A glutamate stands out at the near end of the binding site on this target, an MPN domain-containing protein from Alphaproteobacteria. It begins a helical face where acidic side chains border a hydrophobic strip. The binder is an 86-residue minibinder that meets the site mainly with its second and third helices.

Target sequence: MTRHQKTFAMETQHAPISAEERVVIYEARQILLRHLNQNPVLSSWQAVLDYCALTIRGEVERFHVLYLDKKNRLISDECLATGTVDHVPVYPREVLKRGLELNATALILVHNHPSGDPEPSRADITMTKEIRKGCQVLGLTLHDHIIVGIGREVSLRARGEI

Starting binder sequence: GKRLKVDAEKFFYYKDGEMHADKKKVRKKLKTLSKDEQRQLAVQLMRVVIKQLKNSAGKSEKAIEQLIKVLIMFYHLLMYGKFPGE

This is the structural model for those sequences.
């Protein structure tokens, strides 16, 4: 049995993480998340990318909705899928419902591709367009959908997909 | 050797009271290192920044924000083997 049988592509590009590395990674992550959670303003591309680098892990596919207020302050980061479940679907109506419950004015979609390739699938694009249509009806703004790979990312807005 | 021996503080400089990473010096050093040593360097650089952030009483908001940027930079180096946006 080889590592190619695992579903998480990030493991093929990583050396095993030592105990010392795990300690420093944990400490850094705690400091950075604490700093960001004190009213992060996600109003620039780099600010969103920095946030995603800390919060989106490459081991399993995770889909996050970042709910923002009018000043682009992060109200809530909500993860819709975690762990090893391959088929947790994203439901646009639940994304939109939560945005209204939080009194958000904008949202950003973020998810990782464990393969490391951030190229959007057709399903990614379709789901994003459905959420954007719902946002337009409900007075919300969908700023972007960012797909994170290994060392690379794709913005659906920059690609003209939304 | 087995354990990288380097003065990690040599890879930082101060500008306007704020600590900055000397990215060119770091890149130059990385070229001389094995992959294991590169990870050790990233760890040592992160520890310097973490120490500064843990001892941040009295630092300006700008100084803290700069330290956060540098920590993110070296976090990327450890996790992905390169600086952000590269």
């Amino acid at each position: 049995m080889t590592r190619h049988q695992k579903t998480f592509a990030m493991e093929t590009q990583h050396a095993p993480i030592s105990a010392e590395e795990r300690v420093v990674i944990y400490e850094a992550r705690q400091i950075l998340l604490r700093h960001l959670n004190q009213n992060p303003v996600l109003s620039s591309w780099q600010a969103v990318l920095d946030y995603c680098a800390l919060t989106i892990r490459g081991e399993v596919e995770r889909f996050h909705v970042l709910y923002l207020d009018k000043k682009n302050r992060l109200i809530s980061d909500e993860c819709l899928a975690t762990g090893t479940v391959d088929h947790v679907p994203v439901y646009p109506r639940e994304v939109l419902k939560r945005g209204l419950e939080l009194n958000a004015t904008a949202l950003i979609l973020v998810h990782n591709h464990p393969s490391g390739d951030p190229e959007p699938s057709r399903a990614d694009i379709t789901m994003t367009k459905e959420i954007r249509k719902g946002c337009q009806v409900l007075g919300l703004t969908l700023h972007d959908h960012i797909i994170v790979g290994i060392g690379r990312e794709v913005s659906l807005r920059a690609r003209g997909e939304i | 050797g087995k354990r990288l021996k380097v003065d990690a503080e040599k890879f930082f400089y101060y500008k306007d009271g704020e600590m900055h990473a000397d990215k060119k010096k770091v890149r130059k050093k990385l070229k001389t290192l094995s992959k294991d040593e590169q990870r050790q360097l990233a760890v040592q650089l992160m520890r310097v920044v973490i120490k500064q952030l843990k001892n941040s009483a009295g630092k300006s908001e700008k100084a803290i924000e700069q330290l956060i940027k540098v920590l993110i930079m070296f976090y990327h180096l450890l996790m992905y083997g390169k600086f952000p946006g590269e």

All structures and outcomes here are computed predictions, and none has been measured. Each trial makes mutations in the parent, meaning the best binder so far, and is compared with it.

## Trial 1: R3K/V43R

The binder's Arg3, in a loop, forms a salt bridge with that glutamate, target Glu20. Val43, in helix 2, rests against target Glu20, Glu21 and Val24. For the R3K/V43R variant, the interface is predicted to bind about as well as before. Lys3 has no steady partner, while Arg43 keeps valine's contacts but forms no salt bridge despite its acidic neighbours. The parent stays.

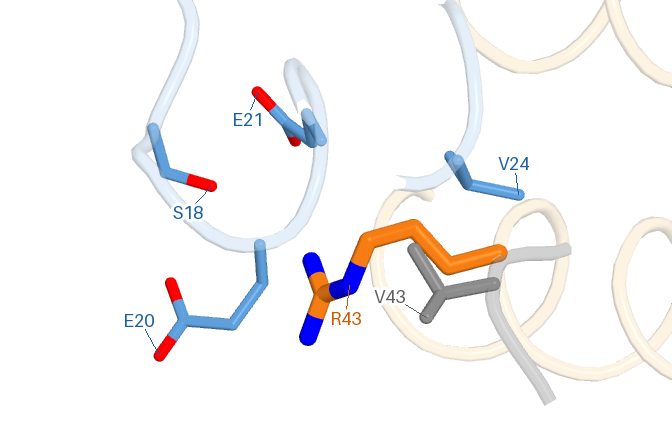
V43R beside target Glu20, Glu21 and Val24, with the old side chain gray, the new one orange and target residues blue. Each close-up shows one of several predicted models, with close polar atoms joined by dashes; the discussion ignores those that don't recur across predictions.

## Trial 2: I68Q/M79I

In binder helix 3, Ile68 lies against target Leu32 and His35, and Met79 against target Ile25. The predicted outcome of I68Q/M79I is no real change in binding. Gln68 keeps the packing and adds a hydrogen bond to target His35, whereas Ile79 only grazes target Ile17 and Ile25. A small gain and loss may cancel. Neither mutation is kept.

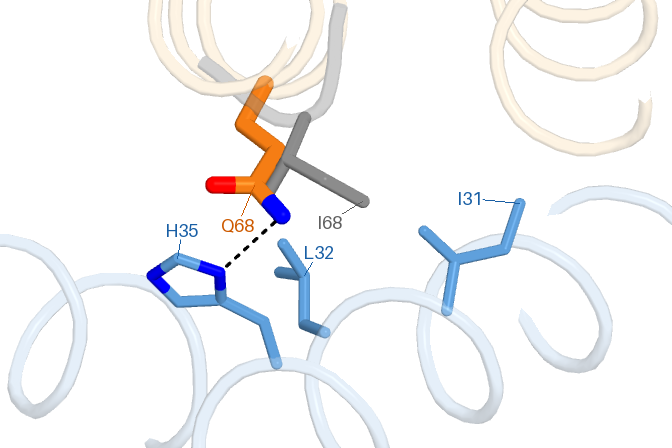
I68Q beside target Ile31, Leu32 and His35.

## Trial 3: I68L/M79R/Y80D

Binder Ile68 and Met79 again start on target Leu32, His35 and Ile25, and Tyr80, late in helix 3, brushes target Ala53. For the I68L/M79R/Y80D variant, modelled binding improves. Leu68 keeps isoleucine's partners, Arg79 lies against target Ala53 and hydrogen-bonds to its backbone, and Asp80 meets target Gly151. The end of the helix may be better anchored, though no single mutation can take the credit. This variant becomes the parent.

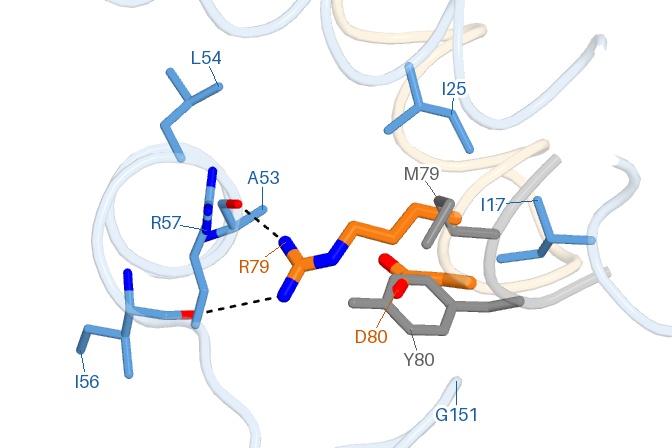
M79R and Y80D near target Ile25, Ala53, Arg57 and Gly151.

## Trial 4: L71P/L78R

In helix 3, binder Leu71 sits among target Ala28, Ile31 and Leu32, and Leu78 covers target Glu21 and Ile25. For the L71P/L78R variant, the interface is predicted to bind far worse. No reliable bound arrangement emerges. Proline probably disrupts the helix, and arginine brings charge to a partly hydrophobic patch, so either could be responsible. The parent stays.

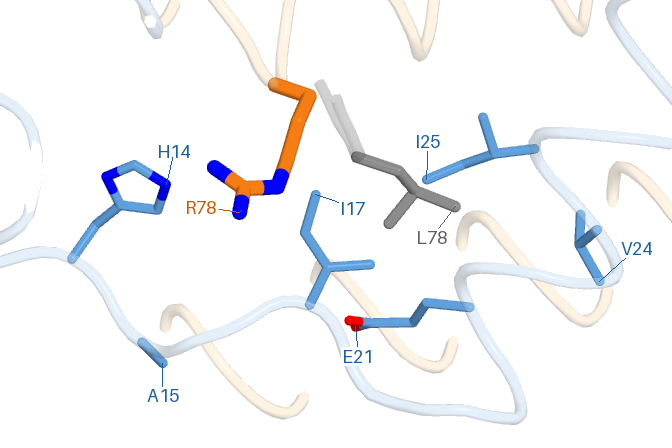
L78R, laid onto the parent's pose, near target Ile17, Glu21, Val24 and Ile25.

## Trial 5: M46I/R47K/R79F

In helix 2, binder Met46 touches target Val24 and Arg47 forms a salt bridge with target Glu20. Binder Arg79 holds the backbone of target Ala53. The computed outcome of M46I/R47K/R79F is a loss of binding. Ile46 and Lys47 retain the old partners, while Phe79 trades the hydrogen bond for packing against target Ile17, Ile25 and Arg57. Binder Ile50 and Tyr75 also lose touch with target Glu27 and Ala53, respectively, suggesting a loosening beyond the mutated sites. The variant is dropped.

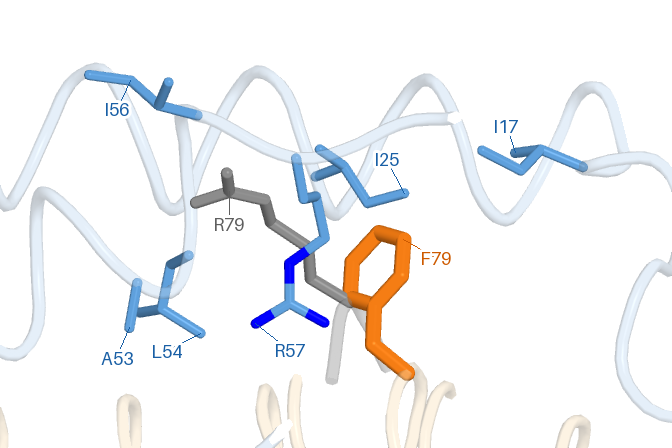
R79F among target Ile17, Ile25, Ala53 and Arg57.

## Trial 6: R79Y/D80A

The parent's Arg79 bonds to target Ala53, and its Asp80 lies against target Gly151. For the R79Y/D80A variant, predicted binding persists essentially unchanged. Ala80 makes no lasting contact, but Tyr79 reaches target Phe8, Arg57 and Ile150. The ring's packing may make up for what is lost. The parent stays.

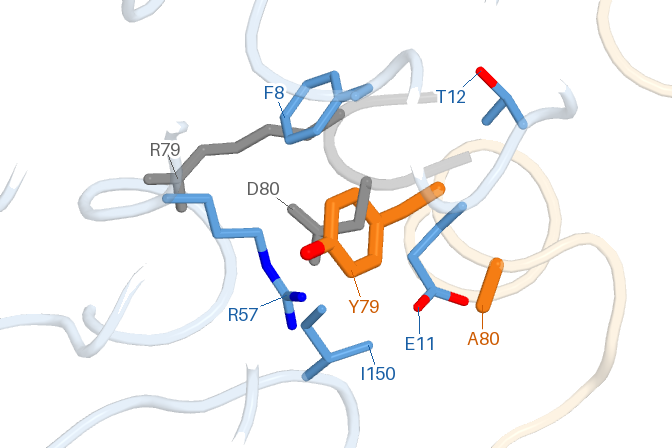
R79Y and D80A near target Phe8, Arg57 and Ile150, with the parent laid onto the new pose.

## Trial 7: L53Y/R79H

Binder Leu53, in helix 2, touches target Ile31, and its backbone hydrogen-bonds to target Arg34. Arg79 bonds to target Ala53. For the L53Y/R79H variant, the interface is expected to bind worse. The binder shifts, Tyr53 keeps only target Ile31, and His79 just skims target Arg57. The lost hydrogen bonds or the bulkier ring at 53 may be the cause. Neither mutation is kept.

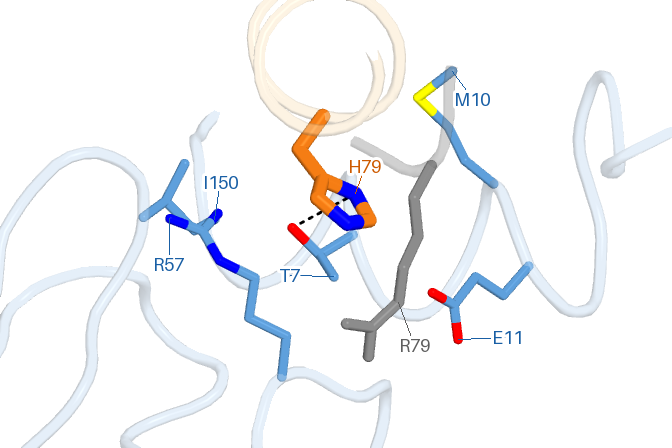
R79H near target Arg57 and Ile150, with the parent laid onto the new pose.

## Trial 8: Y75K/R79V

Binder Tyr75, in helix 3, spans target Ile25, Arg29, Leu32, Ala53 and Leu54. Like binder Arg79, it hydrogen-bonds to the target's Ala53 backbone. The predicted outcome of Y75K/R79V is a loss of binding. Lys75 preserves that bond and contact with target Leu54, but puts its positive charge near target Arg57, which Val79 now touches. Reduced packing and charge repulsion are plausible reasons. The parent stays.

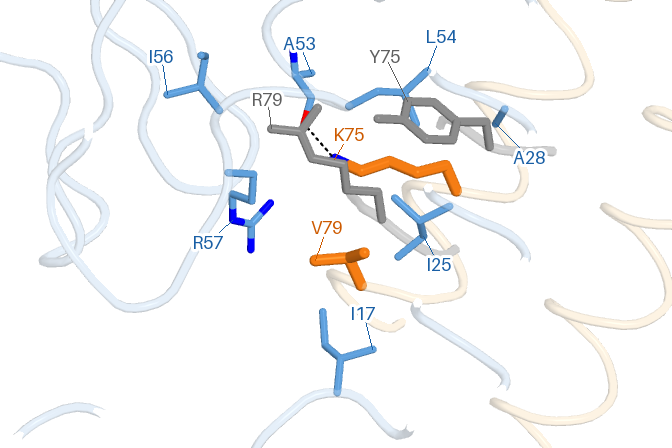
Y75K and R79V near target Ile25, Ala53, Leu54 and Arg57.

## Trial 9: I72M/R79M

Binder Ile72, in helix 3, contacts target Leu32, Asp50 and Leu54, while Arg79 sits on target Ala53. For the I72M/R79M variant, computed binding improves. Met72 has the same partners as isoleucine, and Met79 gives up the hydrogen bond to rest on target Ile25. Flexible, nonpolar methionines may fit these surfaces more comfortably, but the contacts alone do not explain the gain. Both mutations carry forward.

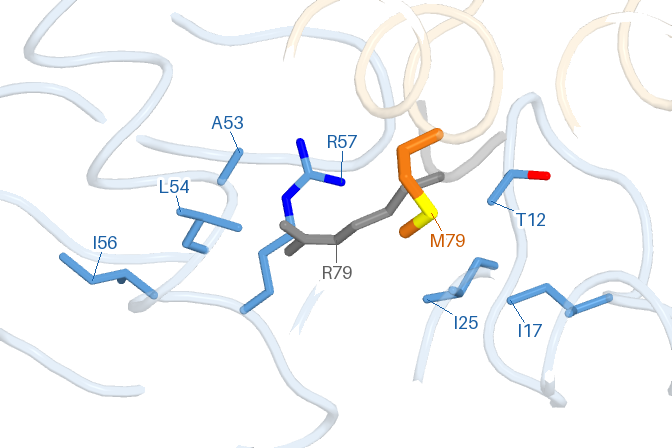
R79M among target Ile17, Ile25, Ala53 and Arg57.

## Trial 10: M72D/G81K/K82Y

Binder Met72 lies across target Leu32, Asp50 and Leu54. In the binder's closing loop, Gly81 has no steady partner and Lys82 grazes target Gly151, Arg152 and Glu153. For the M72D/G81K/K82Y variant, the interface is predicted to bind far worse. The binder cannot be placed with confidence. An aspartate facing leucines and another aspartate is a likely liability, although the loop mutations may contribute. The parent stays.

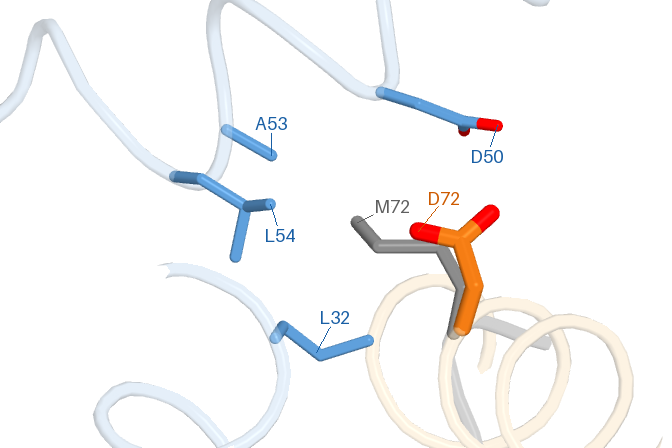
M72D, laid onto the parent's pose, near target Leu32, Asp50, Ala53 and Leu54.

## Trial 11: H76Y/D80Y

In this parent's helix 3, His76 hydrogen-bonds to target Asp50, and Asp80 forms a salt bridge with target Arg57. The modelled outcome of H76Y/D80Y is a gain in binding. Tyr76 settles against target Gly151 and Tyr80 against target Ile150. Exposed polar pairs compete with water, so covering this target loop with rings may be worth more than the bonds given up. This variant becomes the parent.

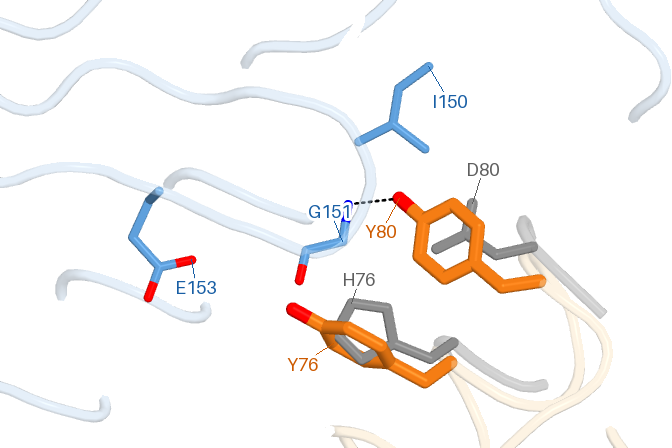
H76Y and D80Y near target Ile150, Gly151 and Glu153, with the parent laid onto the new pose.

## Trial 12: L53M/Y76Q

Binder Leu53 touches target Ile31, and Tyr76 covers target Gly151. For the L53M/Y76Q variant, predicted binding deteriorates sharply. Met53 still reaches target Ile31, while Gln76 hydrogen-bonds to target Asp50 and touches target Ala53. A polar bond seems a poor substitute for the ring, though an effect of Met53 cannot be excluded. The variant is dropped.

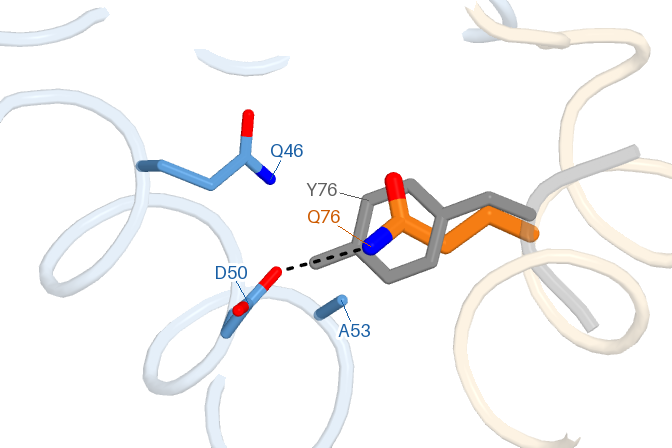
Y76Q near target Gln46, Asp50 and Ala53, with the parent laid onto the new pose.

## Trial 13: M46L/M72R/Y76T

Binder Met46 rests on target Val24, Met72 on target Asp50 and Leu54, and Tyr76 on target Gly151. For the M46L/M72R/Y76T variant, the interface is expected to bind far worse. Leu46 moves to target Ala28, Arg72 touches target Leu32 and bonds to the target's Asp50 backbone, and Thr76 has no stable contact. The whole binder shifts, and its Val43 and Arg47 stop packing against target Glu20. Losing the ring and adding charge at 72 may both unseat it. The parent stays.

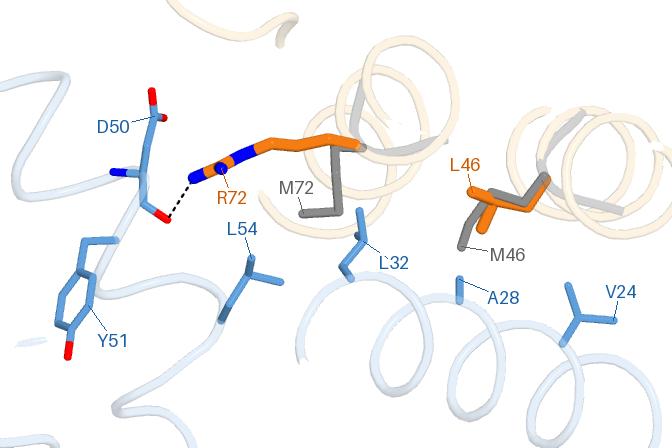
M72R and M46L near target Val24, Ala28, Leu32 and Asp50, with the parent laid onto the new pose.

## Trial 14: R39M/Y80H

Binder Arg39, in helix 2, bonds to the backbone of target Pro16 and forms a salt bridge with target Glu21. Tyr80 lies on target Ile150. The computed outcome of R39M/Y80H is a large loss of binding. Met39 touches target Ile17, His80 hydrogen-bonds to target Glu153, and the binder slides, its Arg3 switching from target Glu20 to Glu21. Arginine's polar bonds and tyrosine's packing probably help fix the binder's position. Neither mutation is kept.

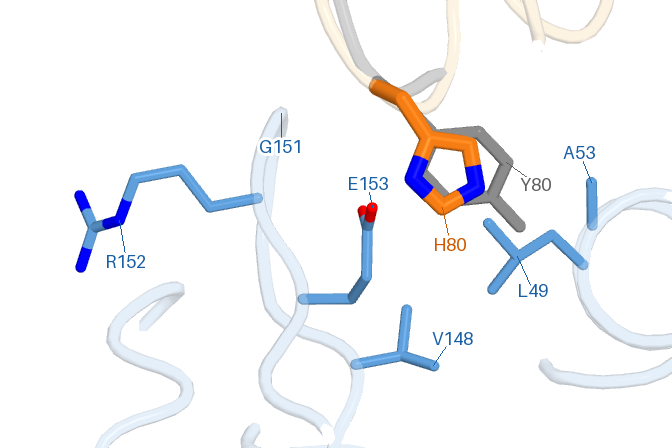
Y80H near target Gly151, Arg152 and Glu153, with the parent laid onto the new pose.

## Trial 15: E61K/L68I

Early in helix 3, binder Glu61 brushes target His35 and Asn39, and Leu68 presses on target Leu32 and His35. For the E61K/L68I variant, modelled binding deteriorates greatly. Lys61 has no steady partner and Ile68 keeps only target His35. The binder moves, and its Leu53, Tyr75 and Tyr76 lose target Ile31, Ile25 and Gly151, respectively. Isoleucine branches closer to the backbone than leucine and may fit this parent poorly, but the charge reversal could also matter. The parent stays.

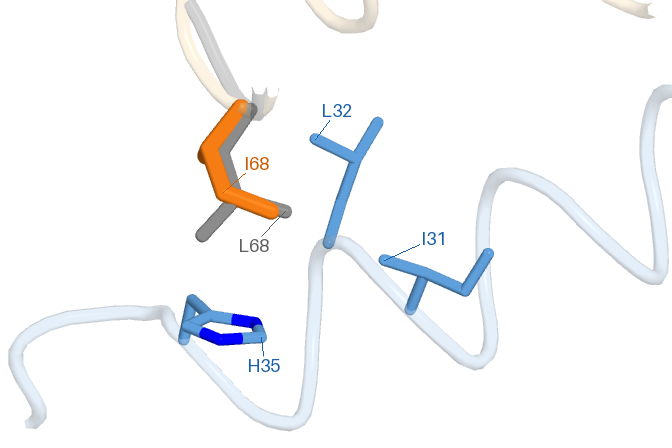
L68I beside target Ile31, Leu32 and His35, with the parent laid onto the new pose.

## Trial 16: E65Q/L68V

Binder Glu65, in helix 3, lightly touches target Ser43 and Ser44, while Leu68 spans target Leu32 and His35. For the E65Q/L68V variant, the interface is predicted to bind worse. Gln65 makes no lasting contact, and Val68 keeps only target Leu32, probably because it is too short to reach the histidine as well. The variant is dropped.

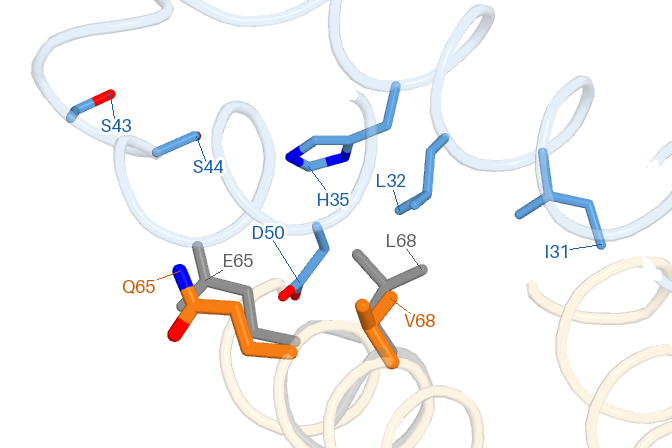
L68V and E65Q near target Leu32, His35, Ser43 and Ser44.

## The best design and what the target wants

The trial 11 variant is the best overall, with a confidently modelled interface and far better predicted binding than the start. Its net mutations are I68L/I72M/H76Y, since positions 79 and 80 end with their starting residues.

Final binder sequence: GKRLKVDAEKFFYYKDGEMHADKKKVRKKLKTLSKDEQRQLAVQLMRVVIKQLKNSAGKSEKAIEQLLKVLMMFYYLLMYGKFPGE

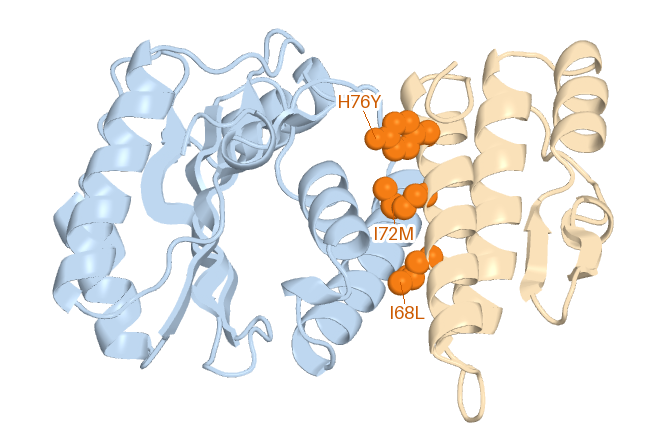
The whole final complex, with the target pale blue, the binder pale orange and side chains that differ from the start as orange spheres.

The predictions favor positive side chains along the target's acidic edge: binder Arg3 and Arg47 at target Glu20, Arg39 at target Glu21, and Lys54 at target Glu27. Beside them, binder Val43, Met46, Ile50, Leu53, Leu71 and Leu78 cover the target's hydrophobic strip of Val24, Ile25, Ala28 and Ile31. Binder positions 50 and 54 are never varied, so their roles rest on contacts alone.

In helix 3, the favored residues are leucine at 68 to span target Leu32 and His35, methionine at 72 against target Asp50 and Leu54, and tyrosine at 75 between target Ile25 and Leu54. Tyrosines at 76 and 80 together cover the target's loop at Ile150 and Gly151. Position 79 changes partners readily and shows no simple rule, with methionine in the best design.

Every trial combines mutations, so the cautions are inferences. The predictions argue against proline within helix 3, charge at 72, 75 or 78, valine or isoleucine in place of Leu68, and removal of Arg39. Near the end of helix 3, they favor keeping broad aromatic packing over trading it for a hydrogen bond.